Sequence variants of a nanobody against a mosquito odorant-binding protein

Our target is general odorant-binding protein 68-like from Uranotaenia lowii.

Target sequence: MLTNVVLSLLPLVVLANEKECINLRDYVNEDEKCCSMPLGLPEESFGACVKSAEQQVPDKNMDSLLDCAYECYFKGLGIVTGTTVQMDKIKKYMEKLEGNARILNILAWEACDQSKSTLLKAVKWQTHKCNTFPRKMQDCVELVIDRNCPPNHFDDKREICRKLRSGLPPCYATDQNRS

Starting nanobody, numbered sequentially rather than by an antibody scheme: QVQLVESGGALVQPGGSLRLSCAASGFTDSIIAMRWYRQAPGKEREWVAAIDSFRGTTTYEDSVKGRFTISRDDARNTVYLQMNSLKPEDTAVYYCAAVSLSAGRRTIGGGQRTHWGQGTQVTVSS

In silico complex, binder last:
């Protein structure tokens, strides 16, 4: 069971190709949460981080807003600073979860941390005010969770969710800095 | 916690105008967009218009461009939909929606959770 989760991650993270992705413009008005399993991180500080990020983003770019919000959020939780991931702290947050939710969240964070050199290559244009690595870690973790989500927790009724589980990542918008 | 209350739906003649309001309460700093949707009898709910909360950027579904205008009054925590040149095919229940950024969501495509109002009926009929 745990072996299958690890195997599902490796092709995604190691072999990810920016040319082969899901065009999210087809789904711009849909809720993208595909797996209903609980997450272990406290969410209370995220809203404050979004508000702080709004004050820092002079070009009003949504991707820059998200970079700043996740940098603030993960730094405040003490789990990601710069490109350093504090797995011990993450595992402590996950102790509040039970069963498959705890196992899957820990494995997702471990797999994404082990693959961070690949994630850092995907961040090659990020010269914004905020570090995009925290946001990229979030996207990686959520993708691992979606691919390994138990069927009774996965929304397979929506095309976006079926595509994400099939192995294609969402397109990271390279045009966020050029549009 | 977030509550959205639509008002302003009415019966109007073709070519008429109507202004819908959506009053938000329990609004938090994580709300990033307000949207209007509509659902005609026997049809799926469809997106109509949106306004980005910090940029003020507006977008519209093609069939309403040039006729509908979405706007926001931050002092009243209220979003409006001005509907001009109304047609019988605009007949629907109109829903206000608030879109939030939530932690633990995929960030490409907005990282969204949608909060819905109860709807207000618009009928365009002679």
């Amino acid at each position: 069971m745990l072996t299958n989760v690890v195997l599902s991650l490796l092709p995604l993270v190691v072999l990810a190709n920016e040319k082969e992705c899901i065009n999210l413009r087809d789904y711009v008005n849909e809720d993208e949460k595909c797996c209903s399993m609980p997450l272990g991180l406290p969410e209370e500080s995220f809203g404050a981080c979004v508000k702080s990020a709004e004050q820092q983003v002079p070009d009003k770019n949504m991707d820059s807003l998200l970079d700043c919000a996740y940098e603030c959020y993960f730094k405040g939780l003490g789990i990601v600073t710069g490109t350093t991931v504090q797995m011990d702290k993450i595992k402590k947050y996950m102790e509040k979860l039970e069963g498959n939710a705890r196992i899957l969240n820990i494995l997702a964070w471990e797999a994404c941390d082990q693959s961070k050199s690949t994630l850092l290559k995907a961040v090659k244009w990020q010269t914004h005010k905020c570090n995009t690595f925290p946001r990229k870690m979030q996207d990686c973790v959520e993708l691992v969770i979606d691919r390994n989500c138990p069927p009774n927790h996965f929304d397979d009724k929506r095309e976006i969710c079926r595509k994400l589980r099939s192995g294609l990542p969402p397109c990271y918008a390279t045009d966020q800095n050029r549009s | 916690q977030v509550q959205l209350v639509e008002s302003g739906g009415a019966l109007v003649q073709p070519g008429g105008s109507l202004r819908l309001s959506c009053a938000a309460s329990g609004f938090t700093d994580s709300i990033i967009a307000m949207r209007w949707y509509r659902q005609a009898p026997g049809k799926e709910r469809e997106w109509v218009a949106a306004i980005d909360s910090f940029r003020g950027t507006t977008t519209y579904e093609d069939s309403v461009k040039g006729r509908f205008t979405i706007s926001r009054d931050d002092a009243r925590n209220t979003v409006y939909l001005q509907m001009n040149s109304l047609k019988p095919e605009d007949t629907a229940v109109y829903y206000c929606a608030a879109v939030s950024l939530s932690a633990g969501r995929r960030t490409i495509g907005g990282g969204q959770r949608t909060h819905w109002g109860q709807g207000t009926q618009v009928t365009v009929s002679s």

Every structure here, and every effect of a sequence change, is inferred from computer predictions rather than measured.

1. We begin with D29S, in the nanobody's CDR1. The starting design, our first template for comparison, cannot be placed reliably on the target, so D29 has no known partners. Predicted binding holds steady. The serine finds no consistent contact, and we keep the aspartate.

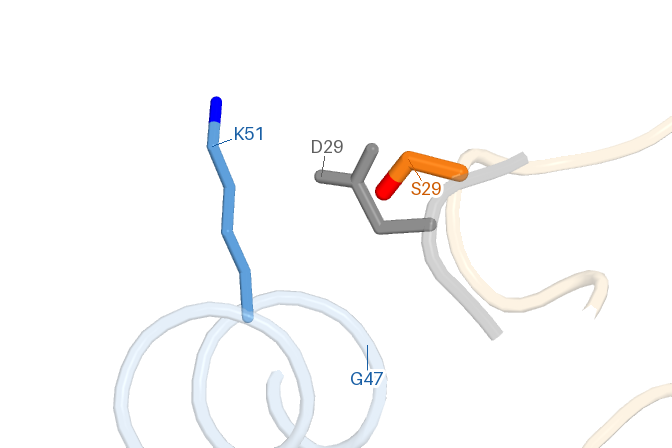
D29S near target G47 and K51, with the old side chain gray, the new one orange and target residues blue. These views use one predicted model apiece and draw its polar contacts as dashes; a bond that most other predictions lack is treated as absent in the text.

2. L101F puts an aromatic ring in CDR3, replacing a leucine whose contacts are equally unknown. The substitution is predicted to reduce binding relative to the template. The mutant has no reliable placement either, so contacts cannot tell us why.

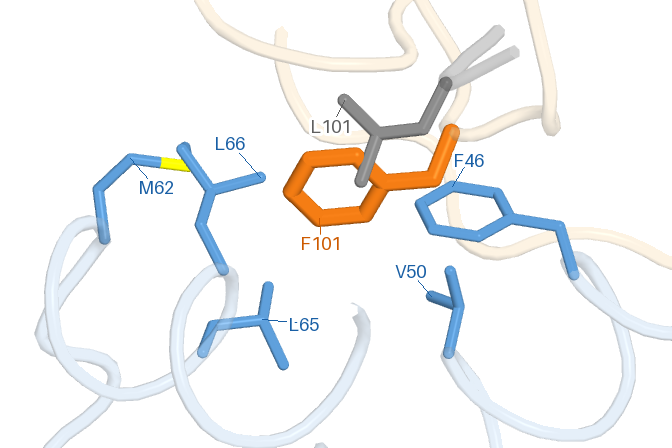
L101F with target F46, V50, M62, L65 and L66.

3. Nearby, A103Y replaces a small CDR3 side chain, again without assignable partners. The predicted outcome for binding is a wash. The docking stays uncertain, and the template keeps its alanine.

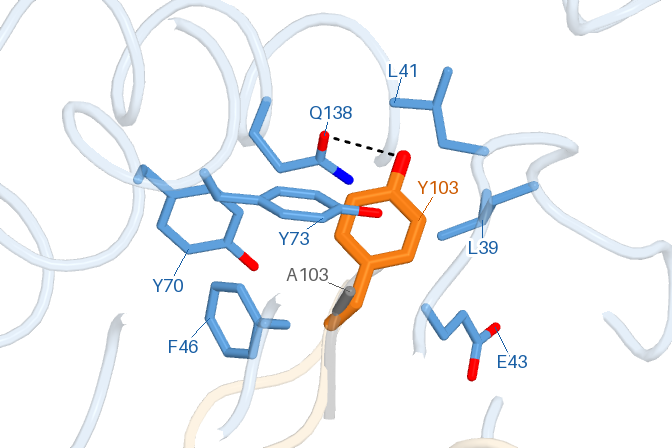
A103Y among target residues including E43, F46, Y70 and Y73.

4. L101N swaps the CDR3 leucine, still unplaced, for a polar amide of similar size. The computed effect on binding is detrimental. With no dependable structure to explain it, we simply retain the leucine.

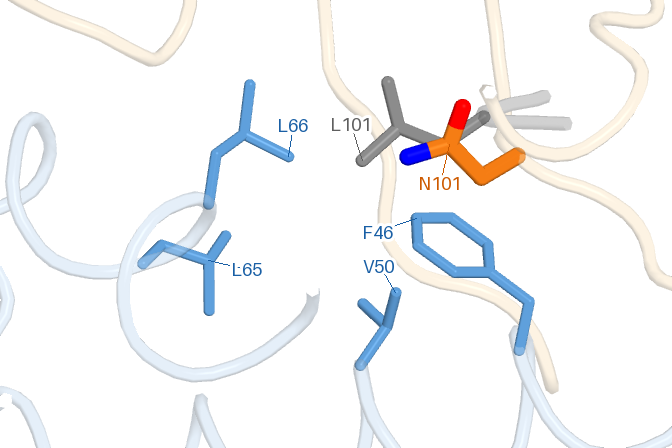
L101N with target F46, V50, L65 and L66.

5. This mutant combines G56A in CDR2 with T114I in CDR3, two positions with no defined contacts so far. Predicted binding improves greatly, and it becomes the template. We can now see an interface: binder I114 rests against target D31 and forms a backbone hydrogen bond to it, while A56 has no lasting partner. That hints at the isoleucine, but alanine could also stiffen CDR2, so neither gets the credit alone.

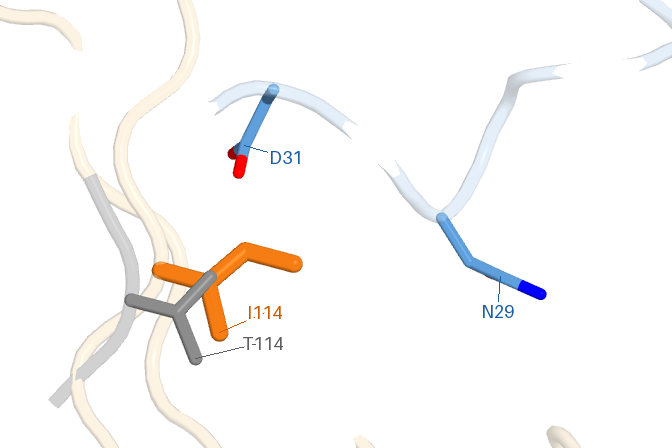
T114I beside target N29 and D31.

6. R106K shortens a CDR3 arginine that lies against target E142 and L164 and forms a salt bridge with D146. This sharply reduces modelled binding, and the mutant no longer docks convincingly. Lysine keeps the charge, so the arginine we retain probably offers something more, such as reach or a broad hydrogen-bonding group.

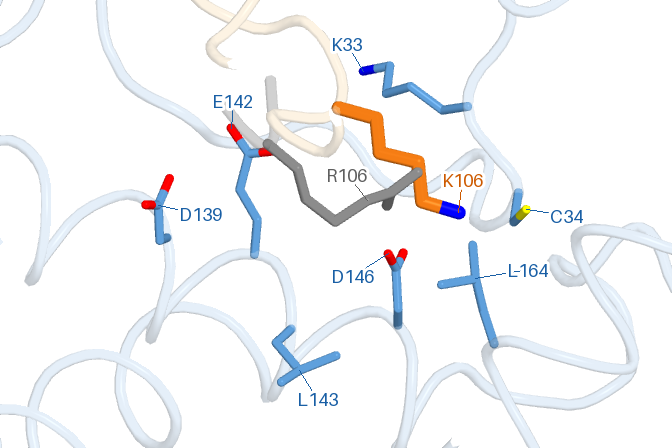
R106K with target residues including E142, D146 and L164.

7. Next come T107I and I108L, both in CDR3. Binder T107 touches target L66, Y70 and R135 and hydrogen-bonds to D139, while binder I108 meets target D139, P170 and Y172. The predicted outcome is a loss, and the template stands. The nanobody shifts, bringing I107 against target E32, C34 and L164, and L108 against target L24. Binder G104 also loses its backbone hydrogen bond to target Y70. Removing the threonine hydroxyl may contribute, though we cannot separate the two substitutions.

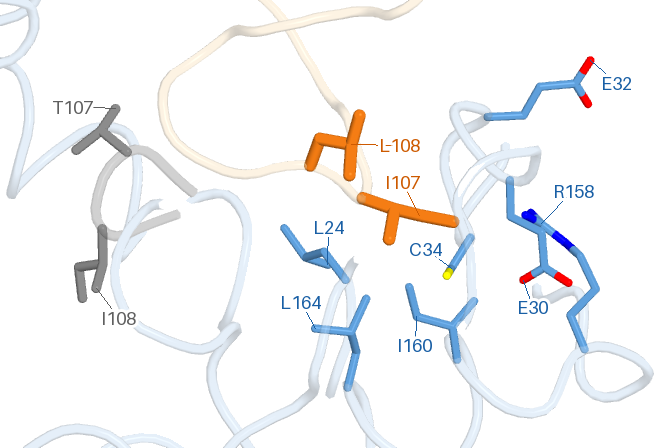
T107I and I108L, with the old binder laid onto the new pose, near target L24, E32, C34 and L164.

8. R113S removes a CDR3 charge that only grazes target D31. The expected effect on binding is neutral. Serine grazes D31 too, and contacts gained elsewhere, including a hydrogen bond from binder R35 to target N29, bring no net benefit. The arginine seems to contribute little in this arrangement, but it stays.

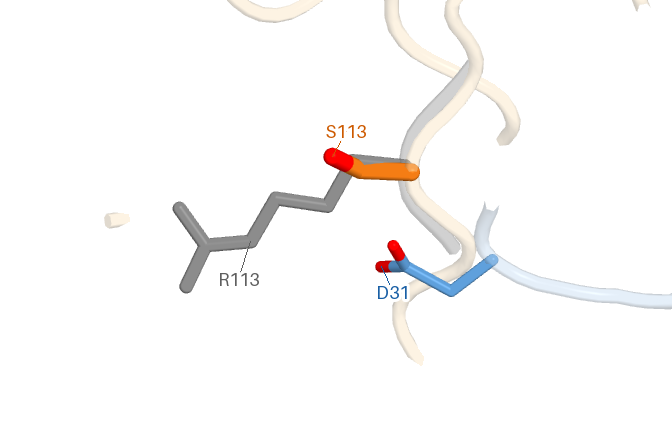
R113S beside target D31.

9. G110Y gives a large side chain to a CDR3 glycine that just brushes target L66. Predicted binding improves, and this mutant becomes the template. Y110 lies against target M62 and L66 and makes a backbone hydrogen bond to E32. The nanobody also resettles: its I108 reaches target L24 and its Q112 bonds to the backbone of target V28, while its I32, L101 and A103 each give up a contact. The ring plausibly helps by covering hydrophobic surface that glycine leaves bare.

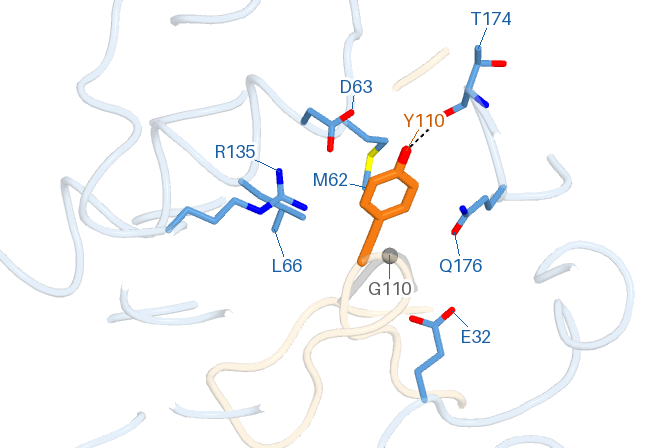
G110Y with target residues including E32, M62 and L66.

10. T57G strips the side chain from a CDR2 residue with no persistent target contact. Modelled binding holds steady against the template. Glycine finds no partner either, which suggests a position outside the interface, and we keep the threonine.

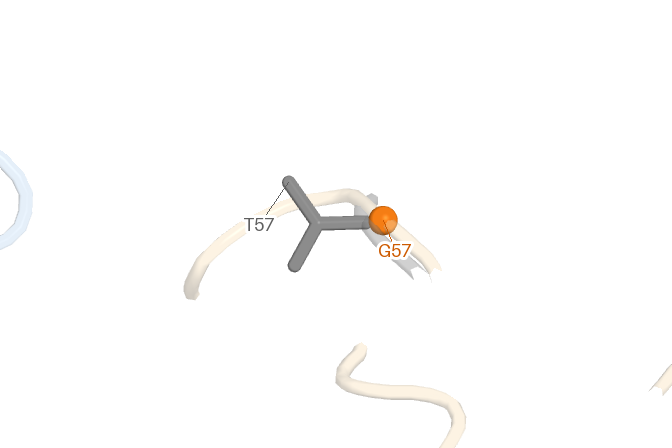
T57G, with the old binder laid onto the new pose and no target residue close enough to draw.

11. F54R replaces a CDR2 ring that nestles among target E54, V57, K60, N61, M62 and L65. The substitution is expected to reduce binding, so we leave it behind. Arginine still touches target E54 and hydrogen-bonds to the backbone of V57 and D59, but the packing against M62 and L65 is gone. Those polar bonds apparently cannot replace the ring's broad nonpolar contact.

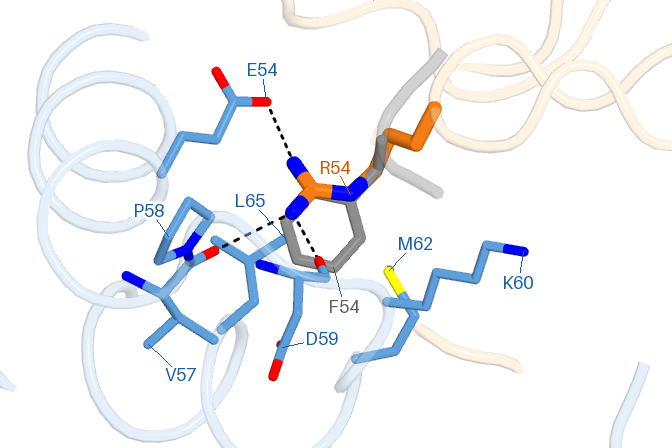
Binder F54R with target residues including E54, V57, D59, M62 and L65.

12. R113Y revisits the CDR3 arginine, which in the present template forms a salt bridge with target D31 and lies against the like-charged K33. The computed outcome is a loss of binding. Tyrosine holds no regular contact, and binder Q112 loses its bond to target V28. Serine was tolerated before this salt bridge existed, so the arginine we keep probably matters more in the shifted pose.

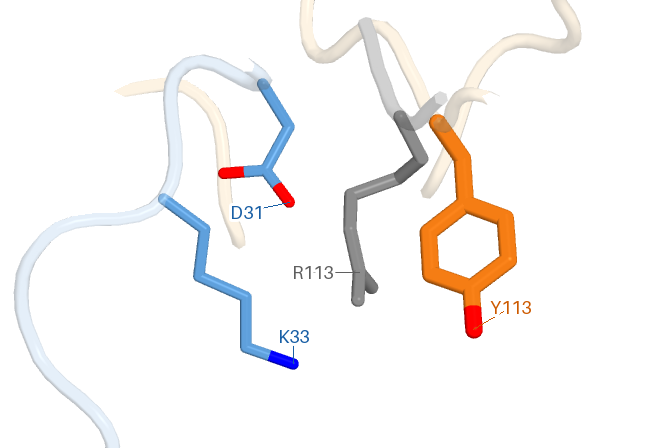
R113Y beside target D31 and K33.

13. We return to L101N, now with the leucine seated against target V50 and M62. The predicted effect on binding is strongly detrimental, and the mutant cannot be placed with confidence. An amide likely pays to shed water on this hydrophobic patch without finding a polar partner. Leucine remains.

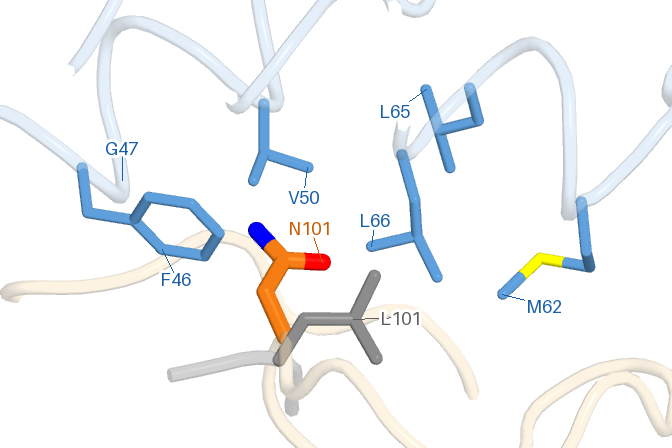
L101N laid onto the earlier design's pose, near target residues including V50 and M62.

14. S30M lengthens a CDR1 serine that touches V50 on a target helix. Predicted binding deteriorates, and the template is unchanged. Methionine reaches both V50 and E54 of the target, while binder Q112 loses its bond to target V28. That distant loss may matter, but the local contacts do not explain the result.

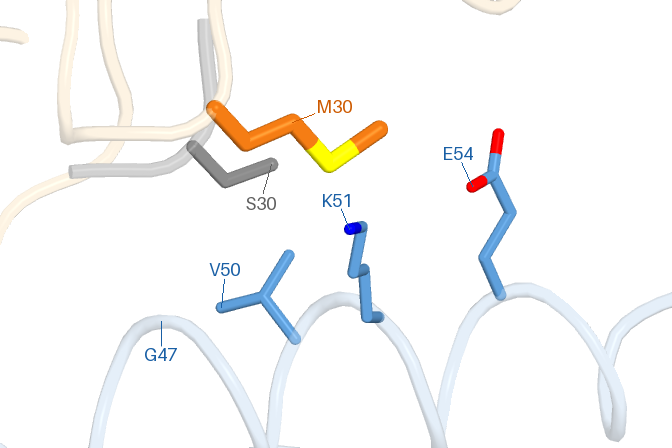
S30M with target G47, V50, K51 and E54.

15. R106Y and I108F put two aromatics into CDR3. Binder R106 now makes a backbone hydrogen bond to target E142, and binder I108 contacts target I22, L24 and P170. The pair reduces computed binding and is not carried forward. In a shifted pose, Y106 packs widely and hydrogen-bonds to target D146 and the E142 backbone, while F108 trades the isoleucine's partners for target Y172. Leaving that hydrophobic patch may outweigh the gains, although neither substitution is tested alone.

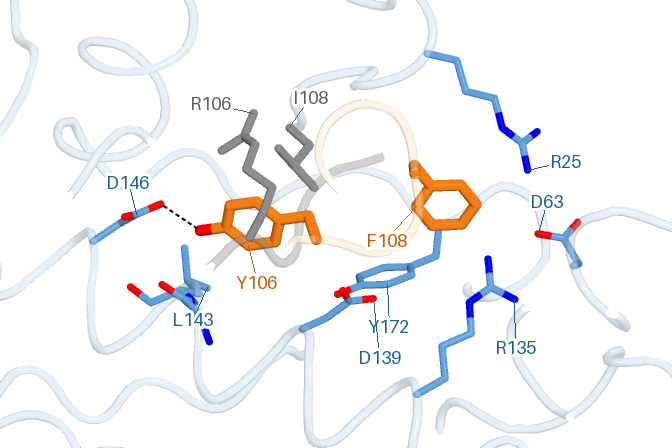
R106Y and I108F with target residues including E142, L143, D146 and Y172.

16. L101Y and A103S change the CDR3 leucine on target V50 and M62 and the alanine on target F46 and Y73. The predicted outcome is a large loss, with no trustworthy docking, so both old residues stay. Each substitution adds a hydroxyl at a nonpolar contact. The earlier phenylalanine result suggests that a ring fits poorly at 101, but serine may share the blame.

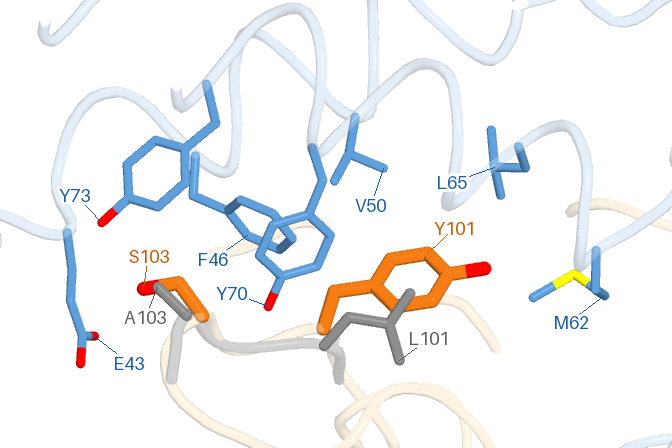
L101Y and A103S with target residues including F46, V50, M62 and Y73.

17. S30T adds a methyl group to the CDR1 serine beside target V50. The modelled effect on binding is unfavorable, and we keep the template. Threonine touches the same valine and nothing new, so the contacts offer no explanation.

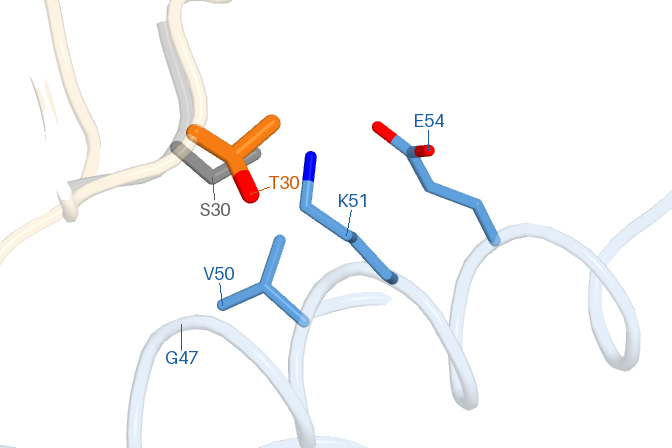
S30T with target G47, V50, K51 and E54.

18. S30Y puts a phenol ring in place of that same serine against target V50. Predicted binding improves, and we adopt the mutant. Y30 lies across target V50 and K51 and hydrogen-bonds to E54, while binder I32 regains target M62. Since methionine and threonine both lose ground, the benefit probably comes from pairing a flat ring with a far-reaching hydroxyl, rather than from size alone.

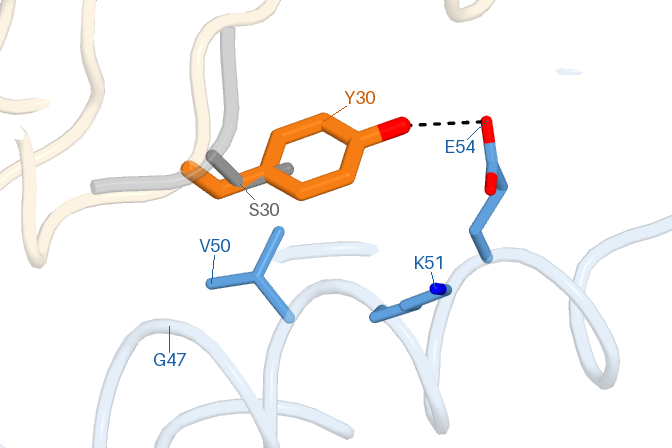
S30Y with target G47, V50, K51 and E54.

The best design overall carries S30Y, G56A, G110Y and T114I. Its predicted binding is far better than that of the start, with moderate confidence in the modelled interface.

Its sequence: QVQLVESGGALVQPGGSLRLSCAASGFTDYIIAMRWYRQAPGKEREWVAAIDSFRATTTYEDSVKGRFTISRDDARNTVYLQMNSLKPEDTAVYYCAAVSLSAGRRTIGYGQRIHWGQGTQVTVSS

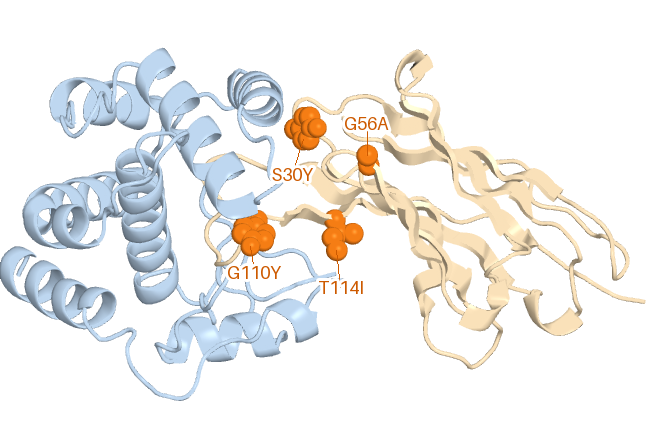
The whole final complex, with the target pale blue, the binder pale orange and side chains that differ from the start as orange spheres.

So what does this target want? The predictions favor hydrophobic cover for its helical surface around V50, M62, L65 and L66. The binder supplies that with phenylalanine at 54, leucine at 101 and tyrosines at 110 and 30, the last also bonding to target E54. Binder A103 sits against target F46 and Y73, and the aliphatic I108 fills a second patch formed by target I22, L24, I160, L164 and P170.

They also favor polar partners for the target loop from V28 to K33. These are hydrogen bonds from binder R35, Y37, T107, Q112 and the CDR3 backbone, plus a salt bridge from R113 to target D31, with binder I114 packed alongside. Binder position 106 prefers arginine to lysine, while 57 appears to matter little.

In the binder, the predictions argue against asparagine or aromatics at 101, arginine at 54, tyrosine at 113, methionine or threonine at 30, and the paired substitutions tried across 106 to 108.